Researcher: The target is endoribonuclease L-PSP from Cyanophyceae: MPKRVVYAPDVAIPVKAYSQAIDTGSLVFCSGQLAYDAKNDAVFSESAAEQTDYLMQNIQVILDAAGLQLRDVVKTTIFLTDMNDFVSVNEVYARYFDLDPPARSTIGVNALAKGAKVEIEVIASRT

The starting antibody Fv, numbered sequentially along each chain, heavy (HC) and light (LC), is: VH: EVQLVQSGAEVKKPGESLKISCKGSGYPYNNYYIGWVRQMPGKGLEWMGDIFLLNSKTYYSEKFKVQVTISADKSISTAYLQWSSLKASDTAMYYCARDPYQRLGGFDYWGQGTLVTVSS VL: DIVMTQTPLSLSVTPGQPASISCRSSQSLLNSNGNNLLHWYLQKPGQSPQLLIYEASKRFEGVPDRFSGSGSGTDFTLKISRVEAEDVGVYYCMQSLQTPYTFGQGTKVEIK

In silico complex, binder last:
């Protein structure tokens, strides 16, 4: 099946060489989301927990544009710049994935774009 | 369908307090700004400030910063504009408008407006 | 504060003819990503403003294709290819590059 670009106008439209998400028919691959406030050209909060809440709502909007919901997510990858934020990030994350949660990787990285503390990417299944 | 519904017209006297509301519907998330825009009778549009619904972070025009308070209750998707002491010069139409912020498209949907009349 | 200057302030148009409105900003409206943070609104008589064009040239959903926007940096134009009776009202440009966000003075469009 040909790939299809997912278009969610209420989430930042990429100006670089990536899409918000790619729909292959059976799987939807969402680009990593971070708490970037395009209006202010800045990271939306110094709190990793608040950044998580923000980016999770962006993920929901992108999945809606693909005709999917958070319950269709099968894999998440959480990128943290500081593993000391793990507990607070996980508490927010868990509010979005409480029943049959997806497979997950959580990893520490040196830096994220725009100085963000948290980035999350997801893979969703249409079946 | 995104809609913003504002509270009804107000007739007030100088010195009285007032709180007007703007309730959003048709978009079940809180990741957007609500801006407040004043239009004095027969005049143009003036941005007063805005609030991000998710965390109540506010930004004010310096002109309005000490004259009004902008607040929100995200549990009911509602933003507020509030005066502690109205002046006759506050007589105007007040609009709320949604800024989806990530698209950088300015205000996409507007409320119907709330007419505030302040006279002796 | 960024000053937005519209010309003309009033425009009387024969139905079916084109109209053009200019908006000039006191400084560039390009952000670091190359987007022009300039938007056009129409306020019809007795109504709220409605979005026509965002980011200088992008037509908002449901807006007829006779409306178009162009320009970059400091000089922007809204064009109506064929003015209809329902297009009467006051047109505003607005910048959202920096706070305070500012509007032009408005251009009143009438049918003659």
């Amino acid at each position: 099946m040909p790939k299809r670009v997912v278009y969610a106008p209420d989430v930042a439209i990429p100006v670089k060489a990536y899409s918000q998400a790619i729909d292959t028919g059976s799987l939807v691959f969402c680009s990593g989301q971070l708490a970037y406030d395009a209006k202010n050209d800045a990271v939306f909060s110094e709190s990793a927990a608040e950044q998580t809440d923000y980016l999770m709502q962006n993920i929901q909007v992108i999945l809606d544009a693909a005709g999917l919901q958070l319950r269709d997510v099968v894999k998440t990858t959480i990128f943290l710049t500081d593993m000391n934020d793990f507990v607070s990030v996980n508490e927010v994350y868990a509010r979005y994935f409480d029943l049959d949660p997806p497979a997950r990787s959580t990893i520490g990285v040196n830096a994220l774009a725009k100085g963000a503390k948290v980035e999350i990417e997801v893979i969703a299944s249409r079946t | 369908e995104v809609q913003l519904v504002q509270s009804g017209a107000e007739v007030k006297k100088p010195g009285e307090s007032l709180k007007i509301s703007c309730k959003g519907s048709g978009y079940p998330y809180n990741n957007y700004y609500i801006g407040w825009v004043r239009q004095m009778p027969g005049k143009g549009l003036e941005w007063m400030g805005d609030i991000f619904l998710l965390n109540s972070k506010t930004y004010y025009s310096e002109k309005f910063k000490v004259q009004v308070t902008i607040s929100a209750d995200k549990s009911i998707s509602t933003a507020y504009l509030q005066w502690s002491s109205l002046k006759a010069s506050d007589t105007a139409m007040y609009y709320c408008a949604r800024d989806p912020y990530q698209r950088l498209g300015g205000f996409d949907y507007w409320g119907q407006g709330t007419l505030v009349t302040v006279s002796s | 504060d960024i000053v937005m200057t519209q010309t003309p302030l009033s425009l009387s148009v024969t139905p079916g003819q084109p109209a053009s409105i200019s908006c000039r900003s006191s400084q560039s409206l390009l952000n670091s990503n190359g987007n022009n943070l300039l938007h056009w609104y129409l306020q019809k008589p007795g109504q709220s403003p409605q979005l026509l064009i965002y980011e200088a040239s992008k037509r908002f959903e449901g807006v007829p294709d006779r409306f178009s926007g162009s320009g970059s940096g400091t000089d922007f134009t809204l064009k109506i290819s064929r003015v209809e009776a329902e297009d009467v009202g006051v047109y505003y440009c607005m910048q959202s590059l920096q706070t305070p966000y500012t509007f032009g003075q408005g251009t009143k469009v009438e049918i003659k």

Modeller: All structures and binding effects here are predicted, not measured.

Researcher: What does HC P28K+P100I do?

Modeller: Predicted binding is stronger, making this the incumbent. HC Pro28 has no stable contact, whereas lysine forms a salt bridge with target Asp64. In HC CDR3, Ile100 rests against target Asp10, which proline only grazes. Either edit could explain the gain.

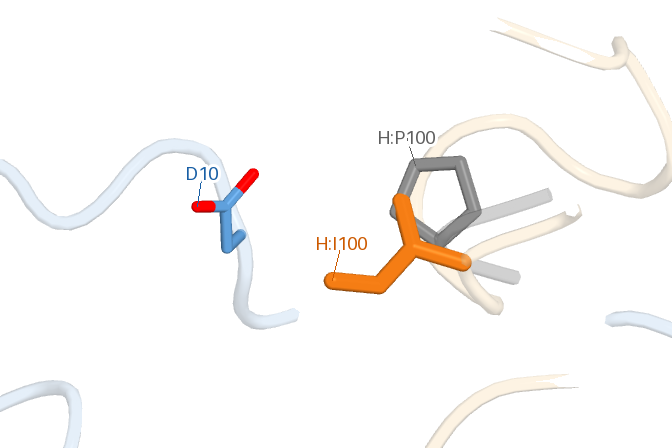
HC P100I beside target Asp10, with the old side chain gray, the new one orange and the target blue. Dashes in these pictures mark polar contacts in a single prediction; the description keeps to bonds found in a majority of the models.

Researcher: And HC Y29F+Y101R with LC N33G?

Modeller: That design is a far poorer predicted binder. In the incumbent, HC Tyr29 and Tyr101 hydrogen-bond to target Asp64 and Asn58 respectively, while LC Asn33 is peripheral. Losing those bonds may matter, but the variant cannot be placed reliably.

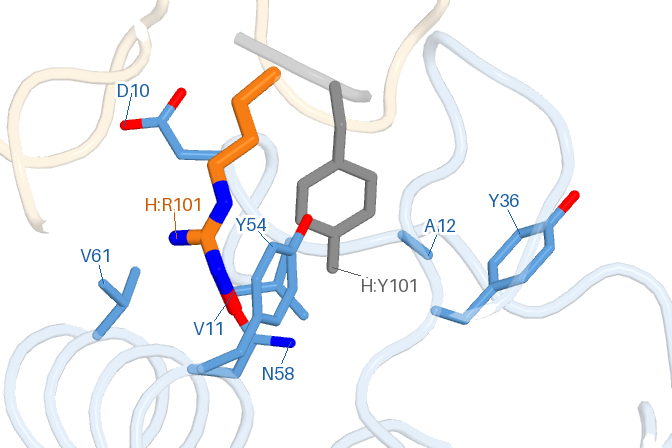
HC Y101R with target Tyr36, Tyr54 and Asn58.

Researcher: What about HC Y29F+N31T?

Modeller: It is expected to hurt greatly. Phenylalanine lacks tyrosine's hydroxyl, and threonine may not reach target Asn58 as HC Asn31 does. With no dependable pose, both explanations are inferences.

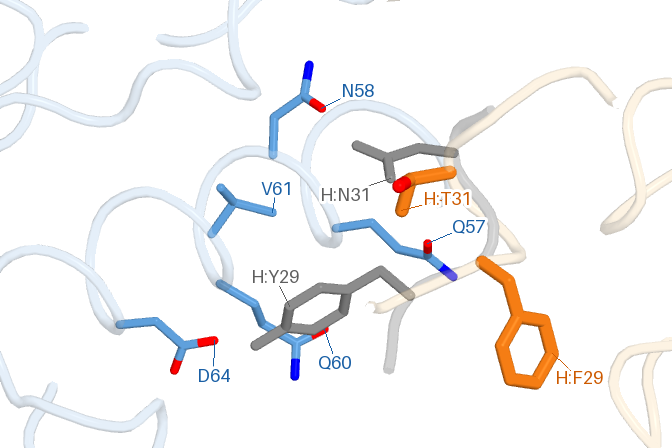
HC Y29F+N31T overlaid on the incumbent's pose, near target Gln57, Asn58 and Asp64.

Researcher: HC Y29N+L54Y+Y101V?

Modeller: Predicted binding is much weaker. All three original residues lie against the target helix spanning Asp53 to Asp64. Changing their sizes may spoil that fit, though the new arrangement is uncertain.

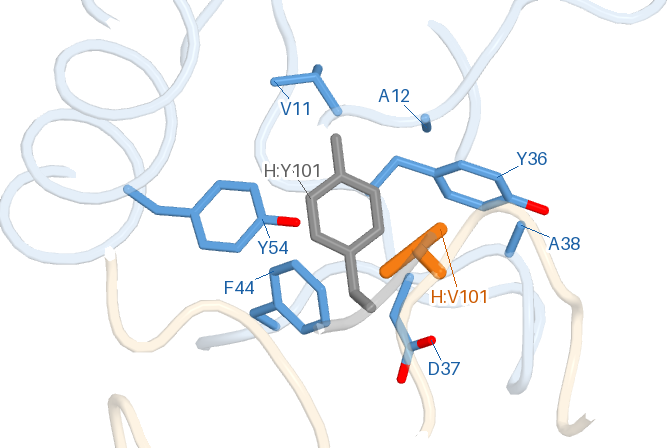
HC Y101V with target Tyr36, Asp37 and Tyr54.

Researcher: How does HC Y27R+Y29R+D50F fare?

Modeller: It is a better predicted binder and becomes the incumbent. Two HC CDR1 positions trade partners. Position 27 leaves target Asp10 for a salt bridge with Asp64, while 29 leaves Asp64 to hydrogen-bond with target Asn58 and the Asp10 backbone. Long, positive side chains plausibly suit this acidic patch. HC D50F gives up a salt bridge to target Lys39, and its own effect is unclear.

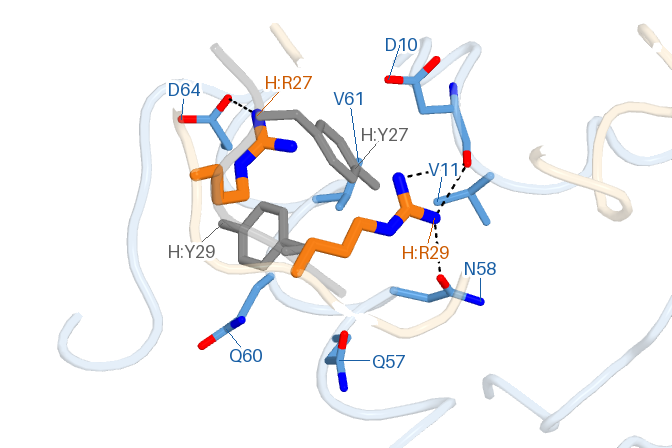
HC Y27R+Y29R with target Asp10, Asn58, Val61 and Asp64.

Researcher: Then HC R29F with LC N33G?

Modeller: By the model, this is far less likely to bind. No clear pose emerges, but phenylalanine cannot supply the side-chain hydrogen bonds of HC Arg29. LC Asn33 makes little contact, although its replacement could also contribute.

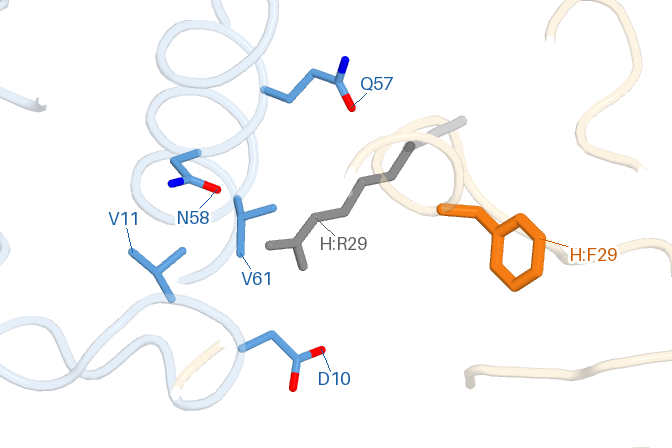
HC R29F overlaid on the incumbent's pose, near target Asp10, Asn58 and Val61.

Researcher: What happens with HC N55Y+Q102E?

Modeller: Predicted binding is far weaker. HC Tyr55 hydrogen-bonds to target Asp53 instead of Glu50, and neighbouring HC Leu54 loses packing. HC Glu102 keeps glutamine's bonds to target Tyr54 and Asn58 but leaves Ala12. Partly burying a negative charge near an acidic surface may be costly.

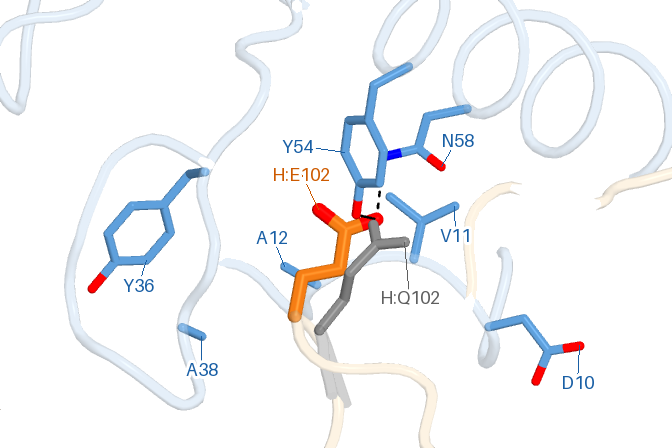
HC Q102E with target Asp10, Ala12, Tyr54 and Asn58.

Researcher: And HC N31I+Y101R?

Modeller: The pair is expected to hurt badly. HC Asn31 hydrogen-bonds along target Tyr54, Gln57 and Asn58, a network isoleucine cannot fully reproduce. HC Tyr101 lies against target Asp37, Lys39 and Tyr54. Where the replacements sit is unresolved.

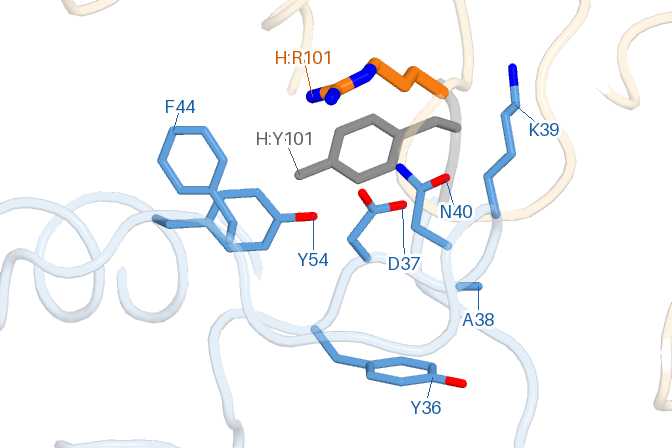
HC Y101R overlaid on the incumbent's pose, near target Asp37, Lys39 and Tyr54.

Researcher: HC L54D+D99Y with LC S96M?

Modeller: This is a much poorer predicted binder, with no trustworthy pose. Aspartate replaces HC Leu54 beside target Glu50 and Asp53, which may repel it. The salt bridge from HC Asp99 to target Lys39 also goes, and methionine adds bulk where LC Ser96 skims that lysine.

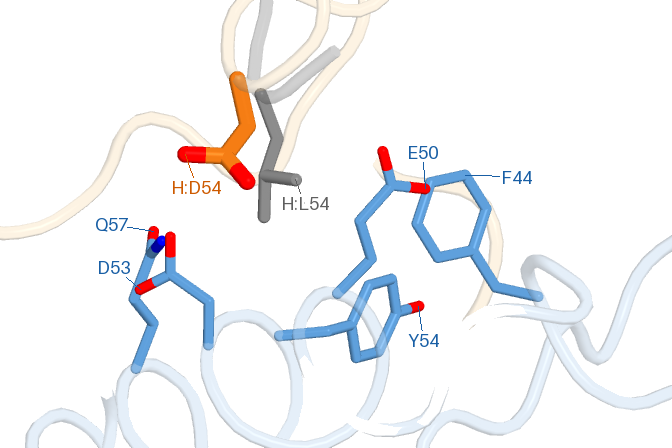
HC L54D overlaid on the incumbent's pose, near target Glu50, Asp53 and Tyr54.

Researcher: What does HC R29N+I100P do?

Modeller: Predicted binding is weaker. HC Asn29 still touches target Val61 but lacks arginine's bonds to Asp10 and Asn58, probably being too short. Restoring HC Pro100 also removes packing against target Asp10. New contacts elsewhere apparently do not compensate.

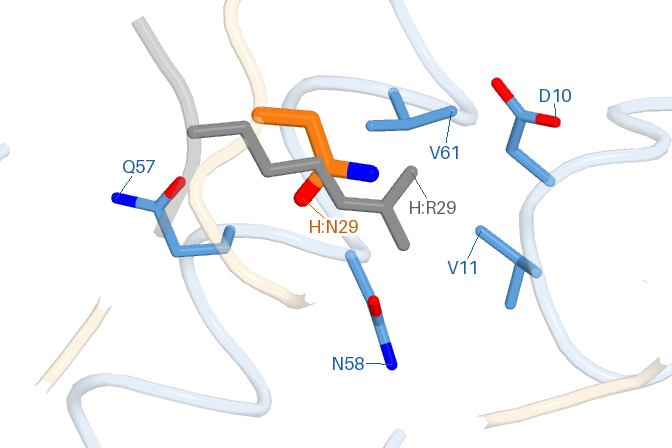
HC R29N with target Asp10, Asn58 and Val61.

Researcher: How about HC L54K+I100R?

Modeller: It is much less likely to bind, by the model. HC Leu54 and Ile100 both rest against acidic target residues, so positive charges look reasonable, yet no convincing pose results. Nonpolar packing may matter more at one or both sites.

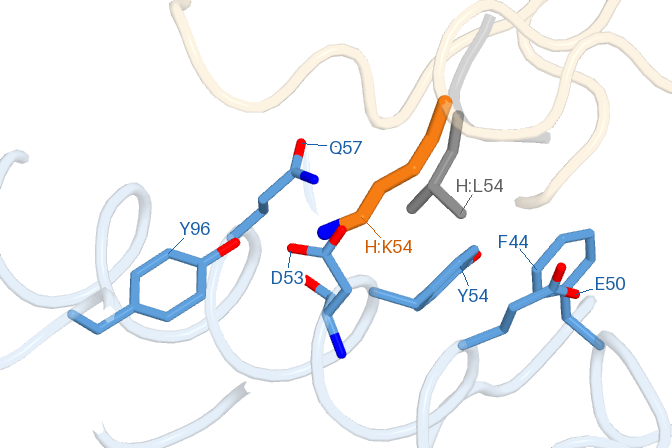
HC L54K overlaid on the incumbent's pose, near target Glu50, Asp53 and Tyr54.

Researcher: And HC Y101R+F107Y?

Modeller: Predicted binding is much stronger, and this becomes the incumbent. HC Arg101 gives up tyrosine's contacts with target Tyr54 but gains a salt bridge to Asp37 and a backbone hydrogen bond with Ala38. Target Lys39 gains a bond to the LC Ser96 backbone, though it loses its salt bridge with HC Asp99 and sits near arginine's like charge.

HC position 107 has no lasting target contact before or after. Arginine thus looks responsible, but it also appears in two far poorer predicted binders with other edits, and no design isolates it.

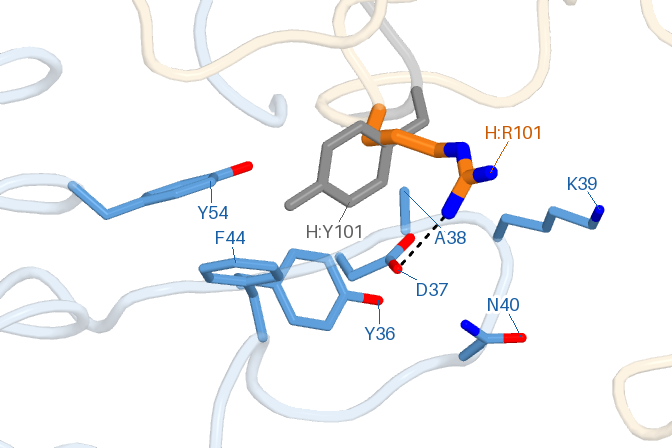
HC Y101R with target Asp37, Ala38, Lys39 and Tyr54.

Researcher: What of HC R27Y+R29N+N31L?

Modeller: That is expected to hurt severely. It removes the charge pairing HC Arg27 with target Asp64, and replaces both HC CDR1 side chains that bond to target Asn58. The loop may lose its hold, though the new contacts cannot be assigned.

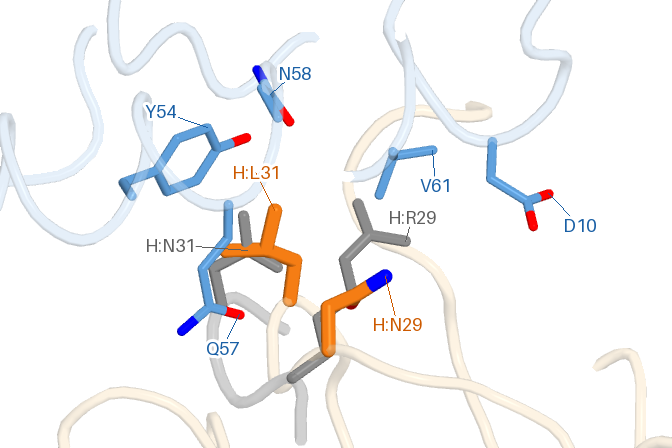
HC R29N+N31L with target Asp10, Tyr54, Gln57 and Asn58.

Researcher: And HC F50D+R101L?

Modeller: The design is a poorer predicted binder. HC Leu101 touches target Asp37 and Tyr54 but loses the salt bridge and the Ala38 backbone bond, while HC Asp50 does not regain target Lys39. This is consistent with a useful charge at HC 101.

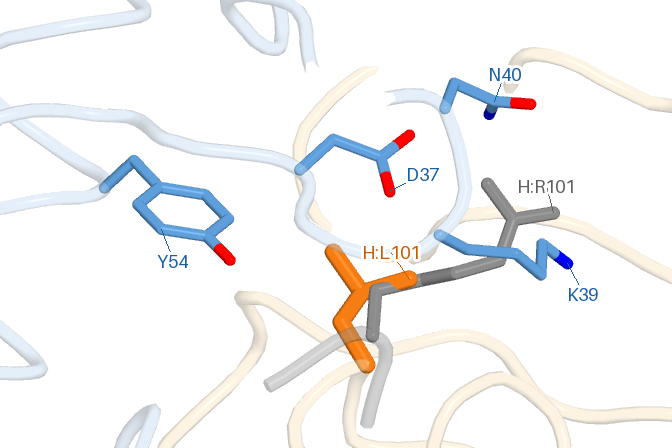
HC R101L with target Asp37, Lys39 and Tyr54.

Researcher: Which design is best overall?

Modeller: The incumbent, carrying HC Y27R+P28K+Y29R+D50F+P100I+Y101R+F107Y and an unchanged LC, is a far better predicted binder than the start, with a confidently modelled interface: VH: EVQLVQSGAEVKKPGESLKISCKGSGRKRNNYYIGWVRQMPGKGLEWMGFIFLLNSKTYYSEKFKVQVTISADKSISTAYLQWSSLKASDTAMYYCARDIRQRLGGYDYWGQGTLVTVSS VL: DIVMTQTPLSLSVTPGQPASISCRSSQSLLNSNGNNLLHWYLQKPGQSPQLLIYEASKRFEGVPDRFSGSGSGTDFTLKISRVEAEDVGVYYCMQSLQTPYTFGQGTKVEIK

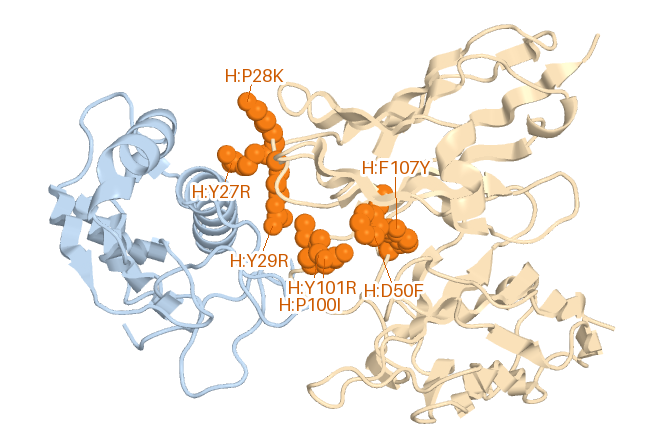
The final complex, with the target pale blue, the binder pale orange and changed side chains as orange spheres.

Researcher: So what does this target want from a binder?

Modeller: The predictions favor arginines facing its aspartates: HC Arg27 at target Asp64, HC Arg101 at target Asp37, and HC Arg29, Arg98 and Arg103 around target Asp10. They favor neutral amides at HC 31 and 102, bonding to target Tyr54 and Asn58, and nonpolar packing from HC Phe52, Leu54 and perhaps Ile100. The LC adds contacts around target Lys39 and Asp41.

They disfavor designs with phenylalanine or asparagine at HC 29, replacements for HC Asn31, either charge at HC 54, or glutamate at HC 102. Every design changes several residues together, so each single-position preference remains an inference.